Antibody Fv variants against a Viridibacillus esterase

The target is an esterase from Viridibacillus, or possibly one domain of it: MSKKFETELPEDYAELKKEANYTSSWRDRLSAVNELSTCKHPKVIDLLKNRMENDTVYKVQEAAYKALIAFGENIEPPKVQKFDIIKGTDKILIRVKKSLPADHTFEDFAGKLERMRLDVYDAYEGHKGKEFKTWLEQKWTSLNK

The starting binder is an antibody Fv with heavy and light variable domains: VH: QVQLQESGPGLVKPSETLSLTCTVSGFSHSFAIIHWVRQAPGKGLEWLGVIDYEGDADYNTPFTSRLTISVDTSKNQFSLKLSSVTAADTAVYYCARGGATSMKHWGQGTLVTVSS VL: EIVLTQSPDFQSVTPKEKVTITCRASQSVNDILHWYQQKPDQSPKLLIKHANTLLSGIPSRFSGSGSGTDFTLTINSLEAEDAATYYCQQRLLGTRTFGQGTKLEIK

The two are predicted to dock like this:
Amino acid sequence: MSKKFETELPEDYAELKKEANYTSSWRDRLSAVNELSTCKHPKVIDLLKNRMENDTVYKVQEAAYKALIAFGENIEPPKVQKFDIIKGTDKILIRVKKSLPADHTFEDFAGKLERMRLDVYDAYEGHKGKEFKTWLEQKWTSLNK
Amino acid sequence: QVQLQESGPGLVKPSETLSLTCTVSGFSHSFAIIHWVRQAPGKGLEWLGVIDYEGDADYNTPFTSRLTISVDTSKNQFSLKLSSVTAADTAVYYCARGGATSMKHWGQGTLVTVSS
Amino acid sequence: EIVLTQSPDFQSVTPKEKVTITCRASQSVNDILHWYQQKPDQSPKLLIKHANTLLSGIPSRFSGSGSGTDFTLTINSLEAEDAATYYCQQRLLGTRTFGQGTKLEIK
Repeated sequence: MSKKFETELPEDYAELKKEANYTSSWRDRLSAVNELSTCKHPKVIDLLKNRMENDTVYKVQEAAYKALIAFGENIEPPKVQKFDIIKGTDKILIRVKKSLPADHTFEDFAGKLERMRLDVYDAYEGHKGKEFKTWLEQKWTSLNK
Repeated sequence: QVQLQESGPGLVKPSETLSLTCTVSGFSHSFAIIHWVRQAPGKGLEWLGVIDYEGDADYNTPFTSRLTISVDTSKNQFSLKLSSVTAADTAVYYCARGGATSMKHWGQGTLVTVSS
Repeated sequence: EIVLTQSPDFQSVTPKEKVTITCRASQSVNDILHWYQQKPDQSPKLLIKHANTLLSGIPSRFSGSGSGTDFTLTINSLEAEDAATYYCQQRLLGTRTFGQGTKLEIK
């Protein structure tokens, strides 16, 4: 027997929708998806389908998928993306590296990326998980100036 | 409706460990993100740290050596321990639930006085 | 460390007037800047997220603006109940920093 869901939009739906689409924090999107998962409403279902299909972070896609399955939607699980979750990543990283003194450290580079492009930093942190800093340092080392 | 309540001793002796518990009710999921914030009497708000539903904690830099935040998901309880306290740690301590960046639901706060 | 500096520290205000409070960040915080209201002996209350998003249940006389380093909280047509201390708050570089607060008192 499936669990009973709320069928009316929550009073704070507009806030949750903005949070679910906030590009600079995958953790905020995940929190919004989880809060919306108690509400079986067509607008929520559409939002969750968009997150499941299009989010850059698999944890957010998976949470949206699990909510949709619980609602009884007939859908396929999201595929893990291995490459280029953001178009033009190398160009962005090169621009950040060029903005720093020639003798900067990796820590300087990572901090600068976070300040200049929090959306890119956050997406790769969420996508790579524990491997994020190692992956970013390898990118930083291999990038031309 | 989401409700948070802080509990713990109101008086702690210098050099001892301050221990607080935040009990969260009114939500049905283990995906909570809980922040701890304190406010010394007559002073502003000071963020202490945050913990997510997986038990991953992050701390404000001045507190990294003294502060431990933890979660017991089976009890929906979040704990704060601050070691080696001094009079400067006298404050109202809040727990708050929100997203990663903001704090929407706040407990009522509990005053902890550090005195001999 | 990012420091948030609010202005003014204190303001004595007349009901019905427009009030503006500023928050300046020592470095860009993008749009991750939130505003809280705290009345005496009460917990803080979140008013505005991400610089300009008004939370449900907050009166429409409150608004926020800005991005990067300069942010503003505006109260159009102040009410007596708006007497409180207001804090800005950011989350960048893994920490959450509050401004020092702006206390509004009613004349």

The site is mostly helical and spans two stretches of the target, Glu11 to Glu35 and Gly111 to Asp122. It is rich in charged side chains, with Tyr22 and Leu118 offering nonpolar surface. Numbering runs sequentially along each chain and follows no antibody scheme, and binder residues are marked heavy or light. All structures and binding outcomes here are computed, not measured.

The first variant modifies the binder through glutamine in place of heavy Phe31 and asparagine in place of light Lys49, and predicted affinity falls. In the starting design, the phenylalanine rests against target Asn34 and the lysine, a framework residue, forms a salt bridge with target Glu19. The variant cannot be placed reliably on the target, so its contacts are unknown. Losing a positive charge beside an acidic residue is a plausible cause, though the mutations are not tested separately. The starting design remains the current lead.

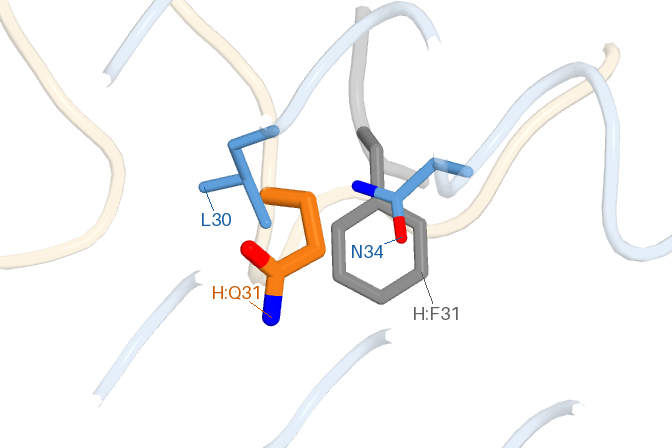
Glutamine (orange) in place of heavy Phe31 (gray) is shown with target Leu30 and Asn34 (blue). These views use one predicted model apiece and draw its polar contacts as dashes; the description keeps to bonds found in a majority of the models.

In the variant with tyrosine in place of heavy Ala100, tyrosine in place of light Asn30 and arginine in place of light Leu93, predicted recognition of the target is about the same. Heavy Tyr100 repeats the alanine's packing against target Arg27 and its backbone hydrogen bond to target Asp28. Light Tyr30 turns a marginal contact into hydrogen bonds with the target backbone from Glu114 to Leu118. Light Arg93, however, brings a like charge close to target Arg115, which may offset that gain. None of these mutations is kept.

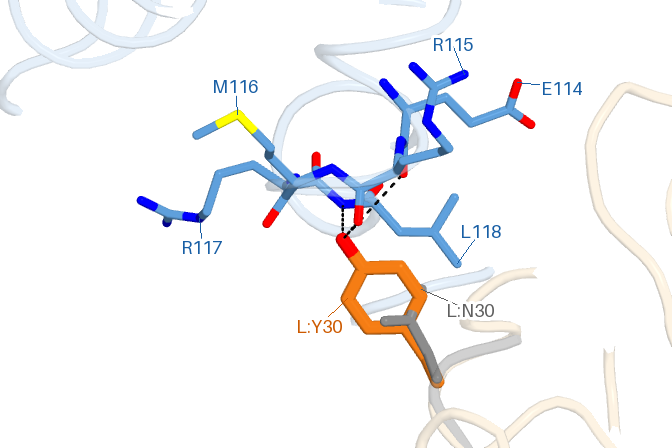
Tyrosine in place of light Asn30 is shown with target Glu114 through Leu118.

With tyrosine in place of both heavy Ile33 and heavy Ala100, interaction with the target is predicted to be strongly favored. The isoleucine, in CDR-H1, has no stable contact, whereas heavy Tyr33 lies against target Arg27. Heavy Tyr100, in CDR-H3, meets the same arginine and keeps the backbone bond to target Asp28. Aromatic rings suit arginine's flat, charged end. Since heavy Tyr100 also appears in the preceding tie, heavy Tyr33 or the pairing of the rings probably explains the gain. This variant becomes the current lead.

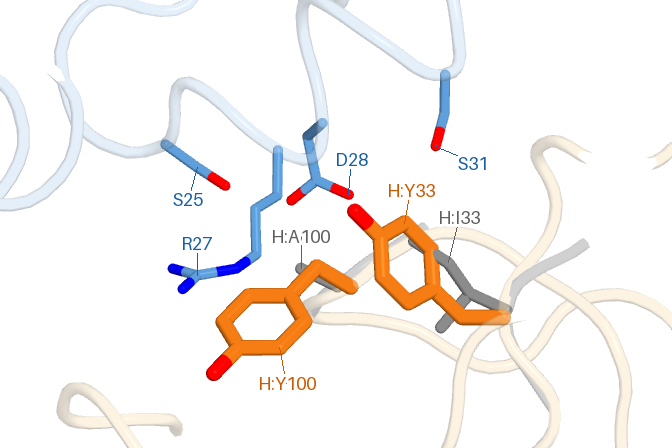
Tyrosines in place of heavy Ile33 and Ala100 are shown with target Ser25, Arg27, Asp28 and Ser31.

Against the current lead, a variant with glycine in place of heavy Phe31, aspartate in place of heavy Glu54 and glycine in place of light Leu93 ties on predicted affinity. Heavy Gly31 trades packing against target Asn34 for a backbone hydrogen bond to target Ser31, and the shorter acid gives up only a glancing contact with target Lys59. Light Gly93 still bonds to target Glu114 through the backbone, an interaction that does not need the leucine side chain. The lead is unchanged.

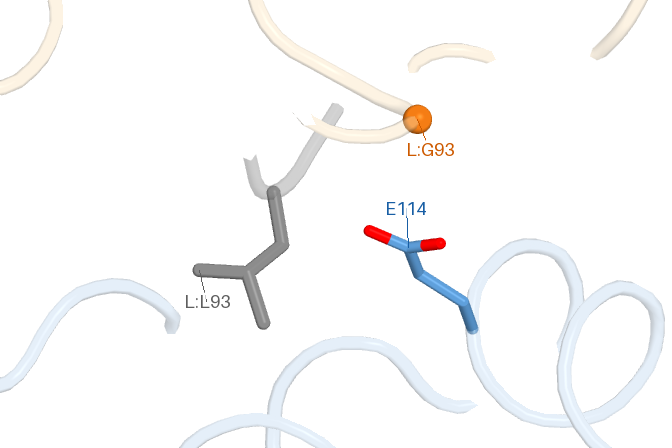
Glycine in place of light Leu93 is shown near target Glu114, with the old binder laid onto the new pose.

The combination of aspartate in place of heavy Glu54, isoleucine in place of heavy Lys104 and glutamate in place of light Gln27 is a predicted setback. The lysine, in CDR-H3, forms salt bridges with target Asp12 and Glu15, while the isoleucine finds no lasting partner. Light Glu27 converts a hydrogen bond with target Arg115 into a salt bridge, apparently without making up the difference. Because heavy Asp54 is tolerated in the previous variant, the missing lysine is the likeliest cause, and the lead stands.

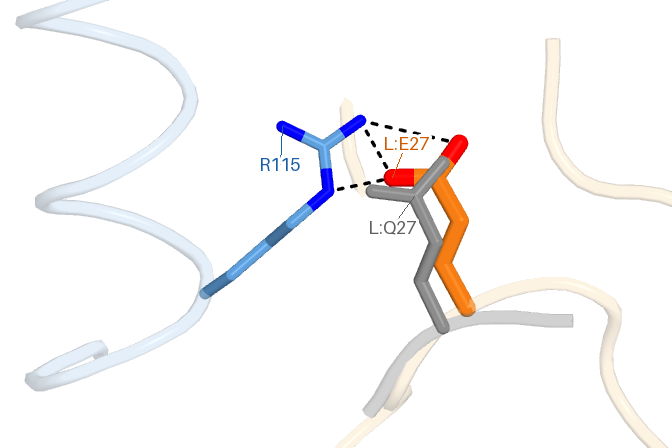
Glutamate in place of light Gln27 is shown with target Arg115.

If the binder takes serine in place of both heavy Phe31 and light Asn30, its complex is expected to form about as readily. Heavy Ser31 stays against target Asn34 and adds a backbone hydrogen bond to target Ser31. Light Ser30 loses the asparagine's bond to the backbone of target Arg115 and its contact with target Leu118. The effects may cancel, or both may be small. Neither mutation is carried forward.

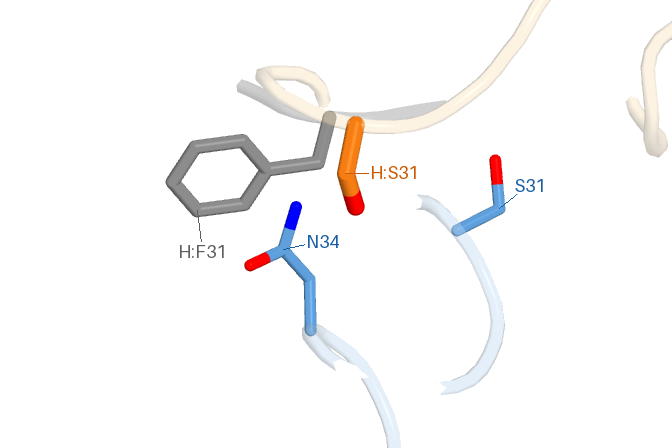
Serine in place of heavy Phe31 is shown with target Ser31 and Asn34.

The binder is next modified through arginine in place of heavy Tyr100, asparagine in place of light Asp31 and glutamate in place of light Ser56, and its computed affinity falls sharply. In the lead, heavy Tyr100 engages target Arg27 and Asp28, light Asp31 hydrogen bonds to target Tyr22, and light Ser56 meets target Asp12 and Glu15. No dependable structure emerges for this complex. Repulsion is a reasonable inference, since the lead's geometry would put arginine beside arginine and glutamate among acids, but the change at light Asp31 could also contribute. The variant is dropped.

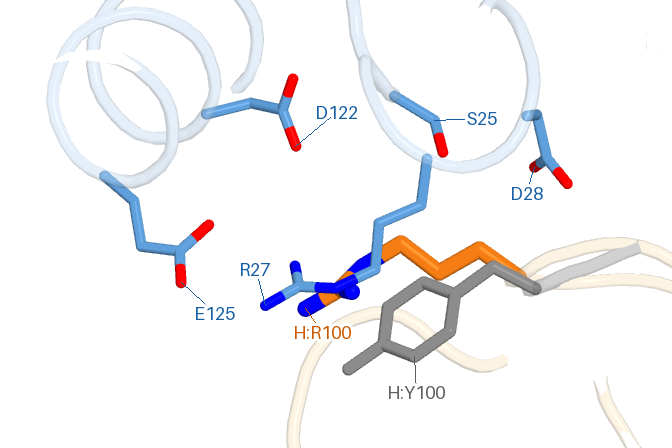
Arginine in place of heavy Tyr100 is shown with target Ser25, Arg27, Asp28, Asp122 and Glu125, the variant being laid onto the earlier design's pose.

In the variant with glutamate in place of light Thr53 and valine in place of light Ser56, both in CDR-L2, modelled recognition is better. The valine keeps the serine's contact with target Asp12 and its backbone bond to target Glu15, and adds packing against target Glu11 and Glu15. Light Glu53 only grazes target Lys18, against which the threonine sits closely. The contacts point to the valine, whose uncharged branches can lie along the carbon portions of acidic side chains, but neither mutation is isolated. Both enter the current lead.

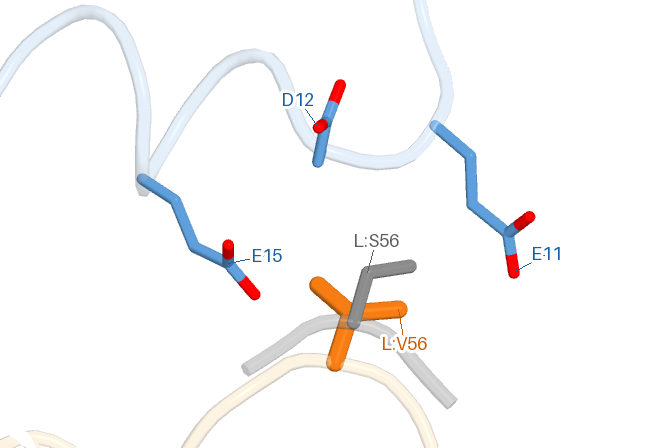
Valine in place of light Ser56 is shown with target Glu11, Asp12 and Glu15.

With aspartate in place of heavy Glu54 and glycine in place of light Arg91, the interaction is predicted to be essentially unaffected. In this lead the original residues form salt bridges with target Lys59 and Glu114, respectively. Both bridges disappear, as does the hydrogen bond from heavy Thr101 to target Asp28. The contacts do not explain the tie, although salt bridges exposed to water often contribute little. The lead is retained.

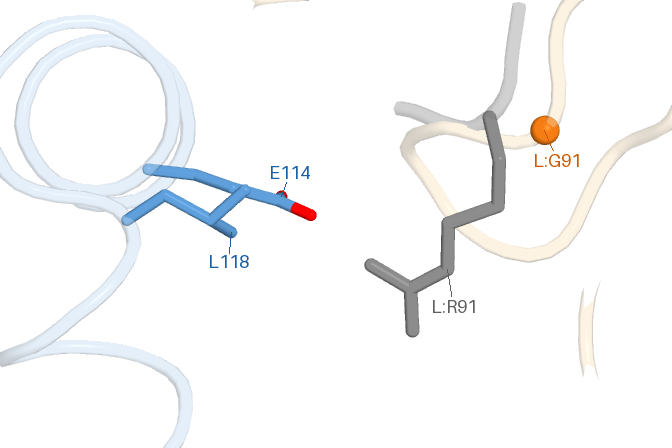
Glycine in place of light Arg91 is shown with target Glu114 and Leu118.

Against the current lead, the variant with methionine in place of light Ile32 and tryptophan in place of light His50 loses on predicted affinity. Both larger residues keep their contact with target Tyr22. The methionine also retains target Leu118 and reaches target Ser24, and the tryptophan adds target Glu19. Meanwhile, light Val56 no longer packs against target Glu15. The extra bulk may shift how the light chain sits, though the contacts alone give no clear reason for the loss. Neither mutation is kept.

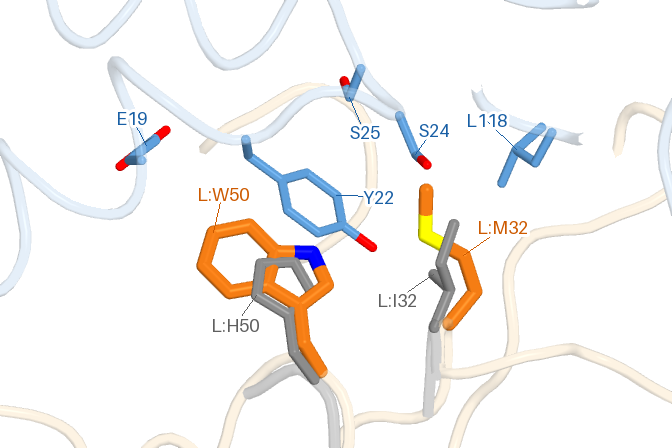
Methionine in place of light Ile32 and tryptophan in place of light His50 are shown with target Glu19, Tyr22, Ser24, Ser25 and Leu118.

Threonine in place of light Ile32, together with isoleucine in place of light Leu93, is expected to make little difference. The smaller threonine only brushes target Tyr22 and Leu118, while light Ile93 keeps the backbone bond to target Glu114 and gains packing against target Tyr121 and Asp122. Elsewhere, target Glu19 gains a hydrogen bond from light His50 but comes near the like charge of light Glu53, and heavy Glu54 loses its salt bridge. Gains and losses appear to balance, and the lead stays.

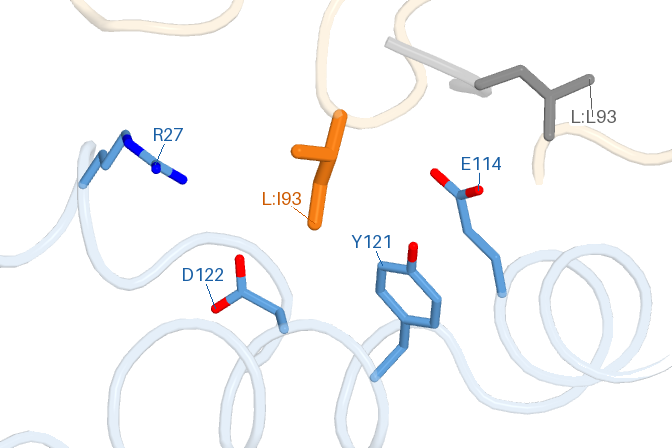
Isoleucine in place of light Leu93 is shown with target Arg27, Glu114, Tyr121 and Asp122, the old binder being laid onto the new pose.

If the binder takes serine in place of heavy Phe31, phenylalanine in place of heavy Gly99 and threonine in place of light Glu53, its complex is predicted to form more readily. The glycine, in CDR-H3, scarcely reaches target Asp28, whereas heavy Phe99 lies across target Glu19, Asp28, Ser31 and Ala32, apparently filling vacant space. Heavy Ser31 keeps the packing against target Asn34 and hydrogen bonds to both it and target Ser31. The restored light Thr53 packs against and hydrogen bonds to target Lys18.

Neighboring contacts also shift. Light Lys49 gains a salt bridge to target Glu15 as light Leu55 and Val56 lose contacts with that residue, light His50 reaches target Lys18, and heavy Glu54 loses its bridge to target Lys59. The new ring is a plausible main contributor, but the credit cannot be divided. All three mutations pass into the current lead.

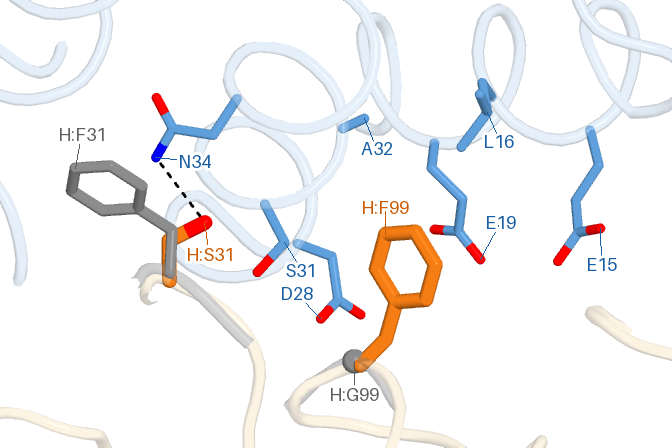
Phenylalanine in place of heavy Gly99 and serine in place of heavy Phe31 are shown with target residues including Glu19, Asp28, Ser31, Ala32 and Asn34.

When the binder is modified through serine in place of light Val56 and glycine in place of light Leu93, its modelled affinity holds steady. Light Ser56 keeps contact with target Glu11 but loses target Asp12, light Gly93 only skims target Glu114, and light Lys49 gains packing against target Glu19. The valine thus seems to matter little in this lead, perhaps because it has already lost its contacts with target Glu15. The lead is unchanged.

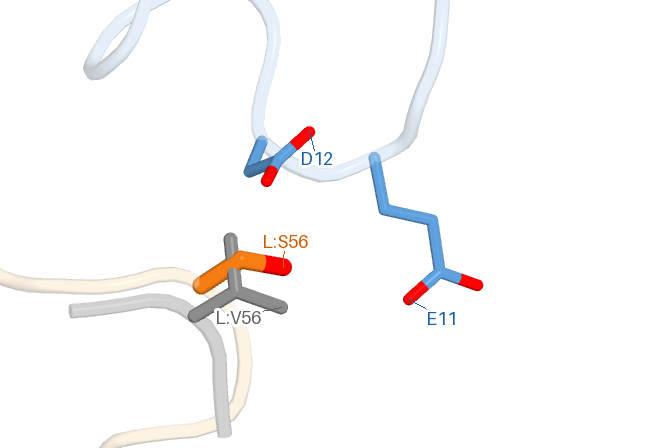
Serine in place of light Val56 is shown with target Glu11 and Asp12.

In the variant with aspartate in place of heavy Tyr100 and tyrosine in place of light Gly94, predicted recognition is about the same. The aspartate preserves the packing against target Arg27 and the backbone bond to target Asp28, despite sharing the latter's charge. Light Tyr94 replaces a faint contact with target Glu114 by hydrogen bonds to target Tyr121 and Glu125. Either the ring at heavy position 100 is dispensable or the new contacts compensate for it. Neither mutation is adopted.

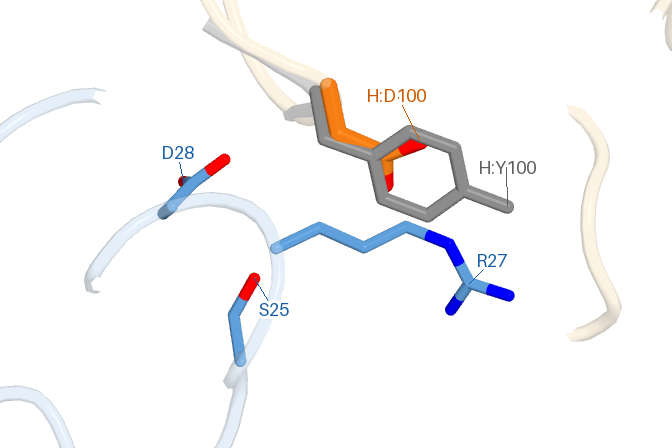
Aspartate in place of heavy Tyr100 is shown with target Ser25, Arg27 and Asp28.

With glycine in place of both heavy Ser31 and heavy Phe99, interaction with the target is predicted to be disfavored. The serine's hydrogen bonds and the ring's broad packing dwindle to marginal contacts, and the neighboring contacts largely return to their earlier arrangement. Glycine, serine and phenylalanine at heavy position 31 have all appeared in designs that tie, so losing heavy Phe99 is the more probable cause. The lead stands.

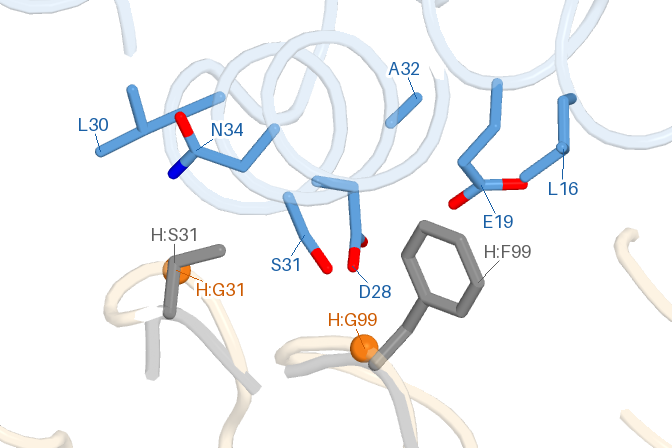
Glycines in place of heavy Ser31 and Phe99 are shown with target residues including Glu19, Asp28, Ser31, Ala32 and Asn34.

The best design overall is therefore the current lead, which differs from the start by heavy Ser31, Tyr33, Phe99 and Tyr100 and light Val56. It is predicted to bind far better than the starting design, and its interface is modelled with confidence.

Its sequence is: VH: QVQLQESGPGLVKPSETLSLTCTVSGFSHSSAYIHWVRQAPGKGLEWLGVIDYEGDADYNTPFTSRLTISVDTSKNQFSLKLSSVTAADTAVYYCARGFYTSMKHWGQGTLVTVSS VL: EIVLTQSPDFQSVTPKEKVTITCRASQSVNDILHWYQQKPDQSPKLLIKHANTLLVGIPSRFSGSGSGTDFTLTINSLEAEDAATYYCQQRLLGTRTFGQGTKLEIK

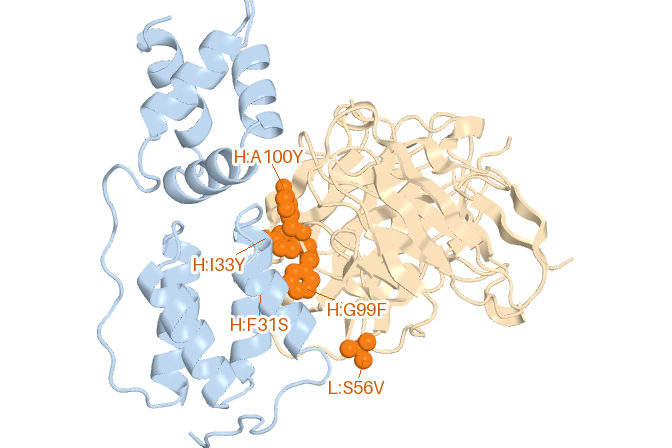
The whole final complex is shown with the target in pale blue, the binder in pale orange and the side chains that differ from the start as orange spheres.

The predictions favor aromatic heavy-chain residues against the target's helical stretch from Arg27 to Glu35, although every variant combines mutations and individual roles remain inferences. The best-supported choices are tyrosine at heavy 33, against target Arg27, and phenylalanine at heavy 99, spanning target Glu19, Asp28, Ser31 and Ala32. Heavy 100 supplies a backbone bond to target Asp28 as alanine, tyrosine or aspartate. The target's acidic patch of Asp12, Glu15 and Glu19 favors lysines at heavy 104 and light 49, while target Tyr22 is best met by moderately sized residues such as light Ile32 and His50. Heavy 31 and 54 and light 30, 91 and 93 tolerate the changes found in tied variants, and light 56 accepts small, uncharged valine or serine.

The predictions argue against removing either lysine, leaving glycine at heavy 99, enlarging light 32 and 50 together, or combining arginine at heavy 100 with asparagine at light 31 and glutamate at light 56. Added contacts with the target between Glu114 and Glu125 bring no net predicted benefit in the variants that make them.